Student: How does a nanobody grip a helical surface where greasy side chains lie among acids and bases? It has to cover the nonpolar patches without burying a charge that has no partner. The target is a tetratricopeptide repeat protein from Verrucomicrobiota.

Target sequence: MSRRHPLFPGTFVGSGPTVTAVTDFLASRLLILKCVDFKRQFRAACGYAELGMAAESIAELNAIEDEFQHRPEVLQLRLHHLMRKKQWSRALTISRRLCRAAPDASAGFLHAGFCLHQIGRTREAKELLLRGPTALLKEPIYYYNMGCYEVLLGNLKDARVHLQISFKMDSSFRDLAKRDPDLRPLHATL

Starting nanobody: QVQLVESGGGLVQPGGSLRLSCVASGFSFSFFISSSMGWFRQAPGKEREGLSLISLQFGGSTSYSDSVKGRFTISRDNAKNTVYLQMNSLKPEDTAVYYCVASRSYSGRELRYWGQGTQVTVSS

The predicted pose of the binder on its target:
């Protein structure tokens, strides 16, 4: 008749725990504590960012254990700071990491495409979005950004098609389009 | 997708009070998307006037137009996805349709969303 050890629930009472069973239990408890510390640190970084304290937010992110540095939420907050500073090349590097960390999510691809466009690599931005995950097809911003890229690439007919899809999905993009410098060639007909 | 629904409008006597509510749906709050909500109004024959804004991000900073500062208070309840406008010391000049507005930024692109409006009438 087996009984669980009162301090090590994955082991049996009466014969004492094996070294392997105790090691597994302690490793599991250490991982839980690391996750609690990570969540606390990340919340602090978010708080500083909300207050406009970018340097303090980045310092909290840098203090996070290396094993958590590739988490999508960490990369997204780093990307937030870089995008606000308009550091497009650095933001592109982080957004590519985000694409790898969350390959089925749209955010990394949308940001990477936008950064590529801002540094003059608009054809690459278009190609990145075209090979991105199906989650992109549910985002009105995907069609809007594709429209902007198509205008710069000289494909005005394709641009209008994409823009109309974005407007149908979320009409606020029509108002945005009327004042967007990327869409100046189309402003008379928007 | 984004929907803003106002409530709490109606008829009130001068000097009275009303509390407007705006419930947002399809509006997922994300730390990485800068978001705010607020109130505009439009009286018959006049241009739309901005009244108050509140940030939906941490801290919840607020702003007010001079015409309502000290009389109107904006607040939020994030658990209910709701923003309130407490209107005190109401005057006949406050008679208008009051609109809830929300703004979001996607990678440097700002989007703005409007509610359908709620009528506020201040008369004897």
């Amino acid at each position: 008749m087996s009984r669980r050890h009162p301090l090590f629930p994955g082991t049996f009472v009466g014969s004492g725990p094996t070294v392997t069973a105790v090691t597994d239990f302690l490793a599991s408890r250490l991982l839980i504590l690391k996750c609690v510390d990570f969540k606390r640190q990340f919340r602090a970084a978010c708080g500083y960012a909300e207050l406009g304290m970018a340097a303090e937010s980045i310092a909290e992110l840098n203090a996070i254990e290396d094993e958590f540095q590739h988490r999508p939420e960490v990369l997204q907050l780093r990307l937030h700071h870089l995008m606000r500073k308009k550091q497009w090349s650095r933001a592109l590097t982080i957004s590519r990491r985000l694409c790898r960390a969350a390959p089925d999510a749209s955010a990394g691809f949308l940001h990477a495409g936008f950064c590529l466009h801002q540094i003059g690599r608009t054809r690459e931005a278009k190609e990145l979005l075209l090979r991105g995950p199906t989650a992109l097809l549910k985002e009105p911003i995907y069609y809007y950004n594709m429209g902007c890229y198509e205008v710069l690439l000289g494909n005005l007919k394709d641009a209008r098609v994409h823009l109309q899809i974005s407007f149908k999905m979320d009409s606020s993009f029509r108002d945005l389009a009327k004042r967007d410098p990327d869409l100046r060639p189309l402003h008379a007909t928007l | 997708q984004v929907q803003l629904v106002e409530s709490g409008g109606g008829l009130v006597q001068p000097g009275g009070s009303l509390r407007l509510s705006c419930v947002a749906s399809g509006f997922s709050f994300s730390f990485f998307i800068s978001s705010s909500m607020g109130w505009f109004r439009q009286a018959p024959g006049k241009e739309r006037e901005g009244l108050s804004l509140i940030s939906l991000q941490f801290g919840g900073s607020t702003s007010y137009s001079d015409s309502v500062k000290g009389r109107f208070t904006i607040s939020r309840d994030n658990a209910k996805n709701t923003v309130y406008l407490q209107m005190n010391s109401l005057k006949p000049e406050d008679t208008a349709v009051y609109y809830c507005v929300a703004s979001r930024s996607y990678s440097g692109r700002e989007l703005r969303y409007w509610g359908q409006g709620t009528q506020v009438t201040v008369s004897s």

Tutor: Every structure and binding outcome here is computed, not measured. Numbering runs sequentially along each chain and follows no antibody scheme. Each mutant is compared with the parent, the best design so far. The starting nanobody has no reliably predicted position on the target.

Student: What does F32S do in the binder's CDR1?

Tutor: Its predicted effect is neutral, so the parent stays. The small serine only grazes target Q76 and A107. With no settled placement for the original phenylalanine, we cannot say what removing the ring costs.

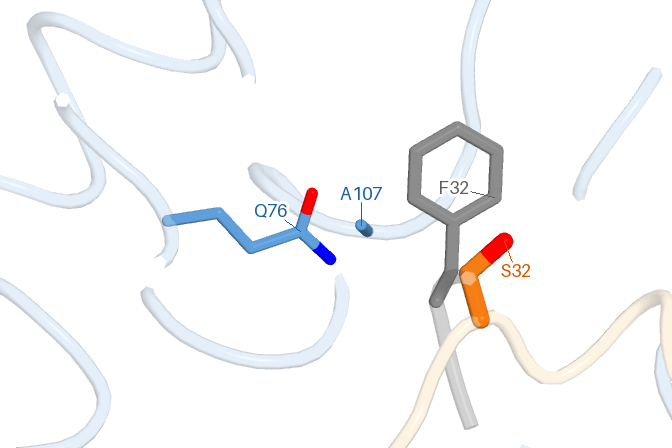
F32S near target Q76 and A107, with the old binder laid onto the new pose, the old side chain gray, the new one orange and target residues blue. Throughout, dashed lines are the polar contacts of just the one model drawn; the text counts only contacts that most of the models share.

Student: And S107G, in CDR3?

Tutor: Neutral again in the prediction, and it is not kept. Glycine removes a hydroxyl and frees the backbone, but the binder's placement is uncertain with either residue.

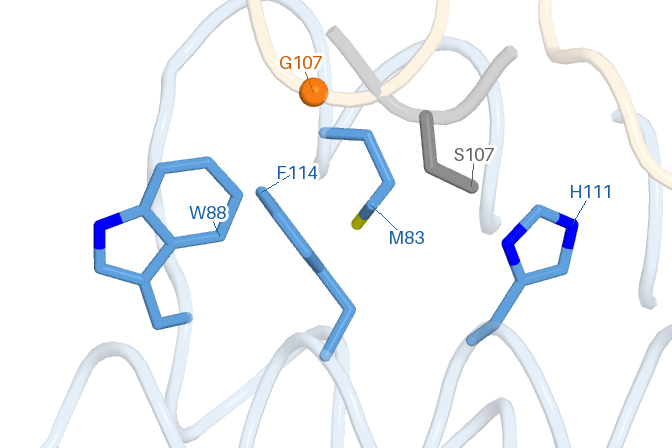
S107G with target M83, W88, H111 and F114.

Student: What about G108D next door?

Tutor: The predicted effect is positive, and this mutant becomes the parent. Where the glycine version has no dependable pose, the aspartate lightly brushes target F114. So slight a contact does not explain the gain, though replacing glycine may restrict the loop's shape.

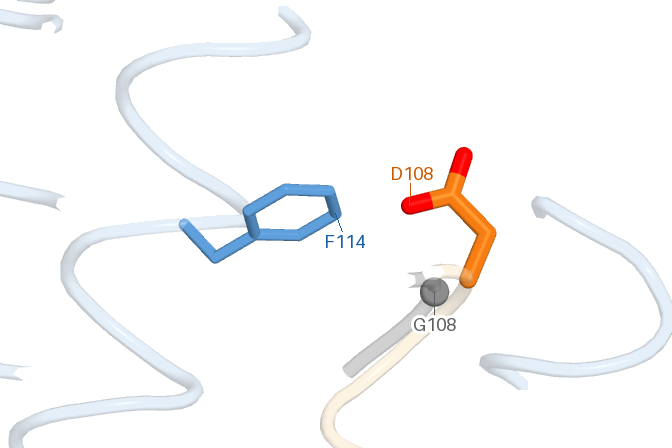
G108D beside target F114.

Student: With D108 in place, what does F32E do?

Tutor: It makes no real predicted difference, so F32 stays. In the parent, that residue rests against target P72, Q76, L98 and A107, and its backbone hydrogen-bonds to Q76. Glutamate only skims Q76, A107 and H111, while binder F31 loses target F42 and E73. Apparently this packing is dispensable in this pose.

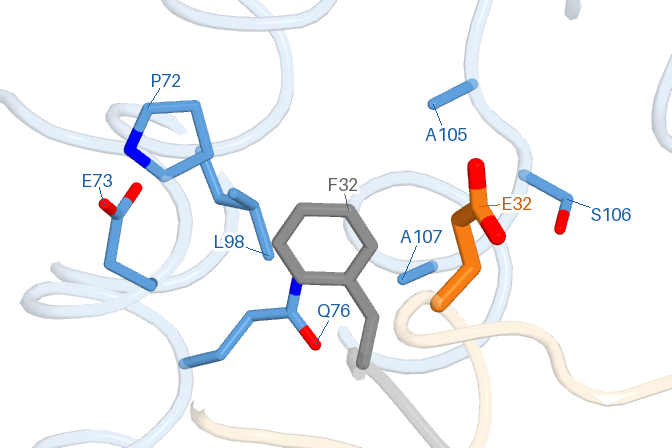
F32E among target residues including P72, Q76, L98 and A107.

Student: And the uncharged counterpart, F32Q?

Tutor: Here the predicted effect is negative. The same phenylalanine contacts are given up, and the binder no longer has a convincing placement. Losing the ring cannot be the whole reason, since glutamate is tolerated, as serine is in the starting design. The contacts leave the difference unexplained.

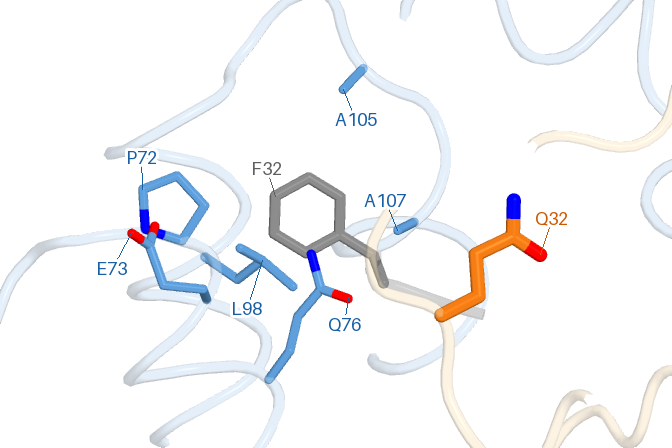
F32Q with target residues including P72, Q76, L98 and A107.

Student: What happens with F29S+S34D, both in CDR1?

Tutor: The predicted effect is large and positive, and both mutations pass into the parent. Neither old residue holds a steady contact with the target, nor does the new S29, but D34 forms a salt bridge with target R84. The pose shifts too. Binder F31 leaves target F42 and E73 for L110 and H111, adding a backbone hydrogen bond to H111, while binder F32 loses its bond to Q76. The charge pair plausibly anchors the new arrangement, but neither mutation appears alone, so we cannot divide the credit.

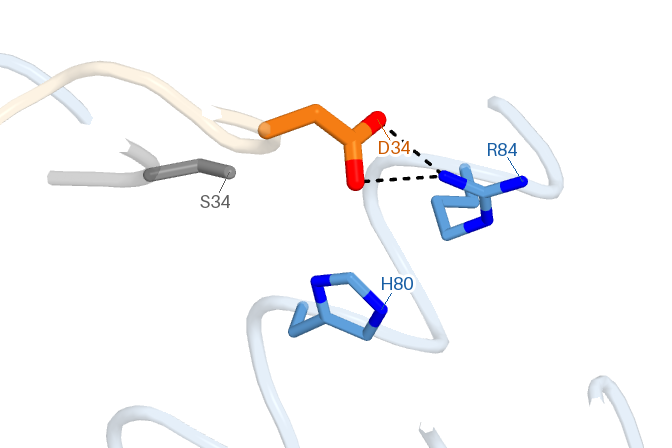
S34D with target H80 and R84.

Student: How does F31L fare in that loop?

Tutor: Its predicted effect is negative. The parent's F31 nestles against target L110, H111, F114 and I141, with its backbone bonded to H111. Leucine keeps only L110 of those, and lies against S106, A107 and E139. Binder Y106 gains packing on target M83 and hydrogen bonds to the backbone of L110 and H111, without making up the loss. A broad, flat ring seems to fit this patch better than a branched hydrophobic chain.

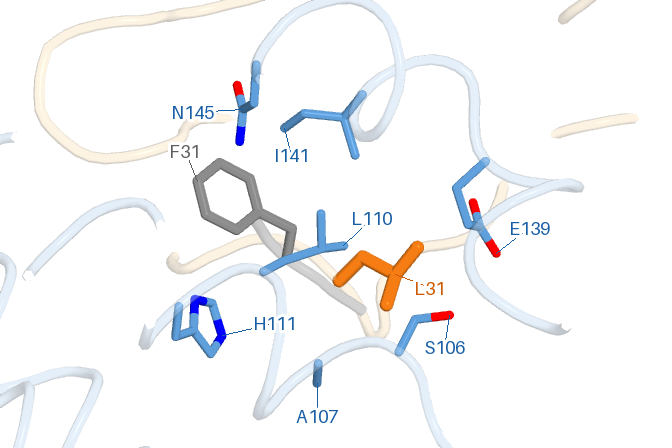
F31L among target residues including S106, A107, L110, H111, E139 and I141.

Student: What about S61N in CDR2?

Tutor: The prediction is essentially unchanged, and serine stays. S61 touches target E50 and hydrogen-bonds to it, whereas asparagine makes no lasting contact. That suggests this bond contributes little, as often happens when water can take a partner's place.

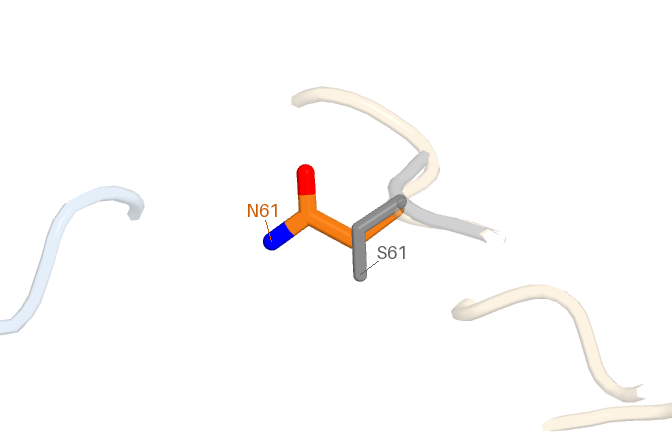
S61N, with the old binder laid onto the new pose and no target residue near enough to draw.

Student: And Y113N, at the end of CDR3?

Tutor: This has a positive predicted effect and is carried forward. Tyrosine lies against target D170 and S172 and hydrogen-bonds to both. Asparagine keeps just the bond to D170, but binder V2 now packs against D170 and forms a backbone-to-backbone hydrogen bond with target M169. The smaller side chain may give the nanobody's N-terminus room to settle.

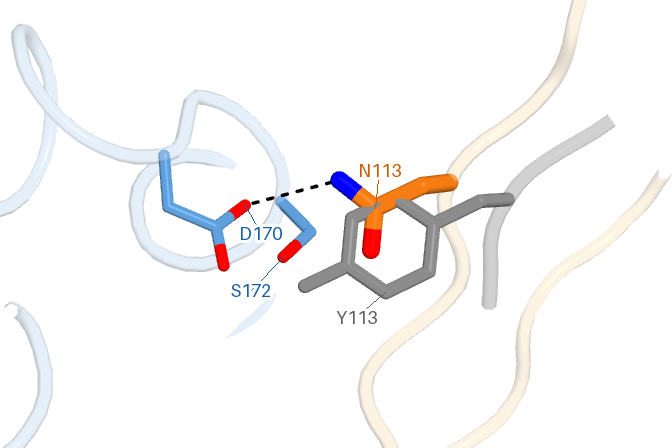
Y113N with target D170 and S172.

Student: What does I33R do in CDR1?

Tutor: The predicted effect is strongly negative. Isoleucine sits against target M83 and R84, with its backbone bonded to H80. Arginine instead pairs with target E139, and the binder moves. Binder Q1 gains a bond to target S171, and binder R109 meets F114 and Y144, but the V2 contacts go, as does the bond from binder S28 to E139. A positive charge may be unwelcome beside R84, and the new salt bridge comes at the expense of several existing contacts.

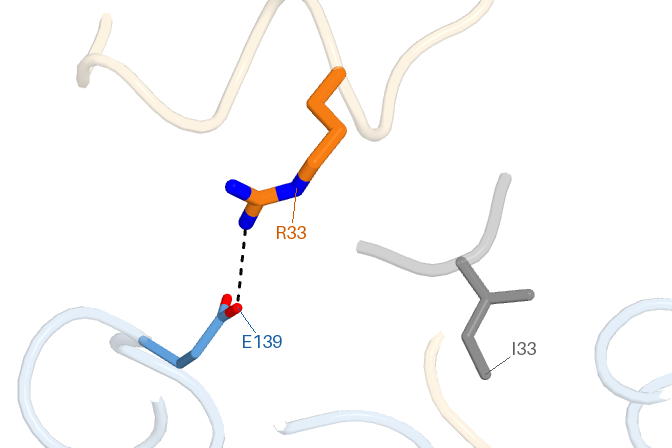
I33R with target E139, the old binder laid onto the new pose.

Student: How about F58V in CDR2?

Tutor: Negative, by the prediction. Phenylalanine spans target C46, A49, E50, L77 and H80, while valine reaches only R43 and C46. Binder Q57 picks up packing on E50 as binder S61 loses it. Valine is still nonpolar, but probably too short to bridge these helices.

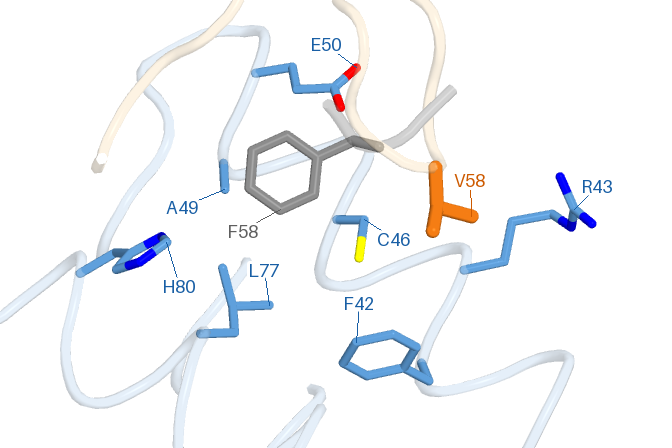
F58V among target residues including R43, C46, A49, E50, L77 and H80.

Student: What comes of E110W in CDR3?

Tutor: A neutral predicted effect, so E110 remains. Both residues hydrogen-bond to target R179 through their backbone. Tryptophan also leans on that arginine, but the extra contact brings no evident benefit.

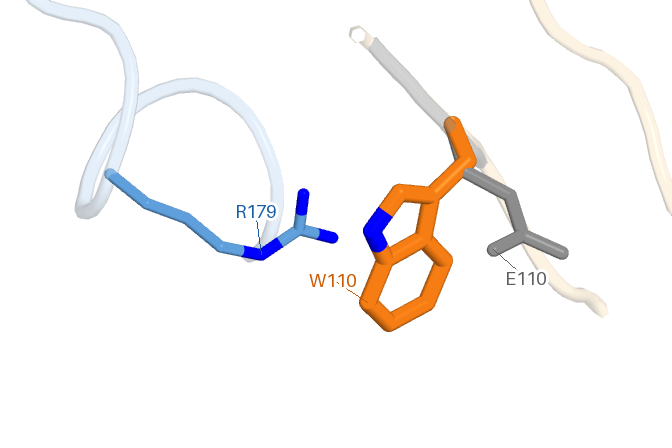
E110W beside target R179.

Student: And F31G+E110T?

Tutor: Together their predicted effect is negative. With no side chain, G31 makes only glancing contact with target A107, L110, H111 and I141. T110 loses the backbone bond to R179 and scarcely reaches it, and binder F58 slips off target A49 and E50. Removing the ring is a plausible cause given F31L, but the threonine may contribute too.

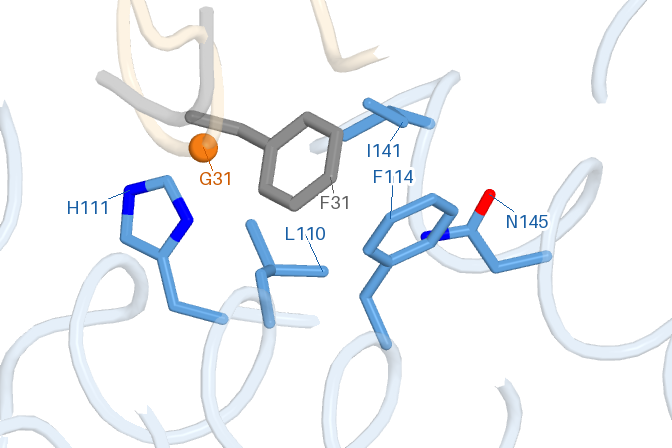
F31G with target L110, H111, F114, I141 and N145.

Student: What about F31N+N113K?

Tutor: The predicted effect is negative here as well. N31 still touches target L110, but trades the ring's other contacts for hydrogen bonds to S106, E139 and the backbone of A107. K113 bonds to target S171 in place of D170. Binder S30 and Y106 gain bonds around target H111, while binder S28 loses E139 and F58 loses A49. New polar bonds seem not to replace the lost contacts, although either mutation could be responsible.

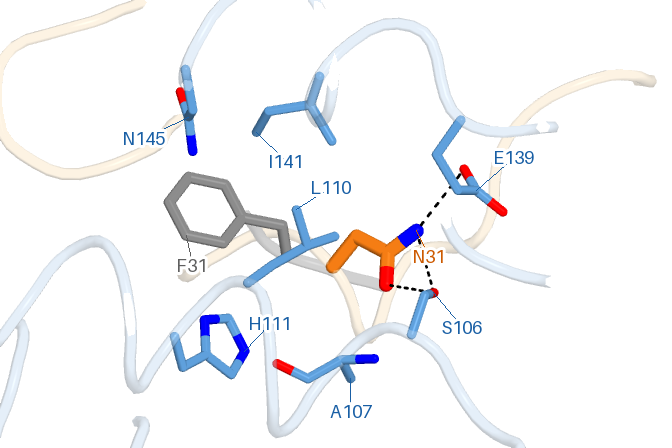
F31N among target residues including S106, A107, L110, H111 and E139.

Student: How does F32M+L111M turn out?

Tutor: It has a large negative predicted effect. In this parent F32 rests on target I141, and M32 finds no stable contact. In CDR3, M111 covers target S172, F173 and L176 just as leucine does. Binder F31 loses its packing and backbone bond with target H111, which binder Y106 now engages, and Q1 replaces V2 in bonding to target M169. The contacts suggest a disturbed CDR1, but they cannot separate the two mutations.

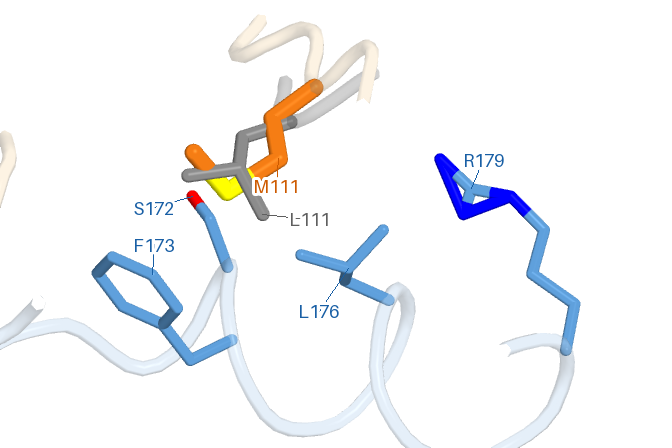
L111M with target S172, F173, L176 and R179.

Student: Which design is best overall?

Tutor: The one carrying F29S+S34D+G108D+Y113N. It is predicted to be far better than the start, with a confidently modelled interface.

Its sequence: QVQLVESGGGLVQPGGSLRLSCVASGFSSSFFIDSSMGWFRQAPGKEREGLSLISLQFGGSTSYSDSVKGRFTISRDNAKNTVYLQMNSLKPEDTAVYYCVASRSYSDRELRNWGQGTQVTVSS

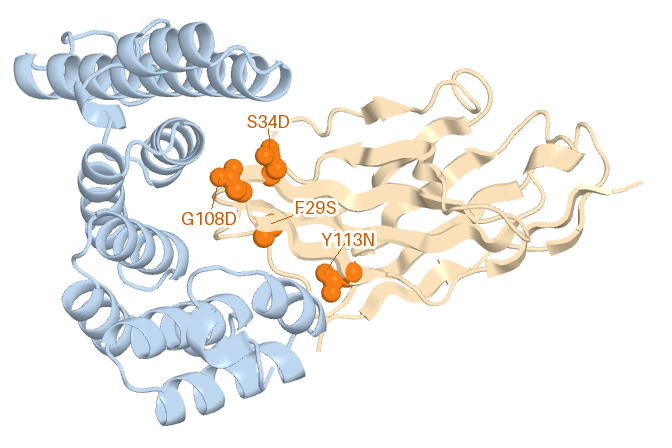
The whole final complex, with the target pale blue, the binder pale orange and side chains that differ from the start as orange spheres.

Student: So what does this target want from a binder?

Tutor: The predictions favor aromatic rings on two patches: binder F31 against target L110, H111, F114 and I141, and binder F58 reaching from C46 to H80. They also favor nonpolar I33 against target M83 and R84. Single mutations support each of these. Binder F32 and Y106 add packing on target I141, and L111 on F173 and L176, though their separate contributions in this pose are unknown.

Around that packing, the favored design matches charges. Binder D34 pairs with target R84 and, in the final pose, D108 with K86. Binder R104 meets target D170, and R109 meets D180 and D182, though neither arginine is varied. At binder position 113, a compact polar asparagine is preferred to tyrosine, while positions 61 and 110 each tolerate a substitution.

The predictions argue against shrinking the rings at 31 and 58, placing arginine at 33, or putting methionine at both 32 and 111. They also warn against adding a hydrogen bond or salt bridge at the cost of the packing at 31 and 33.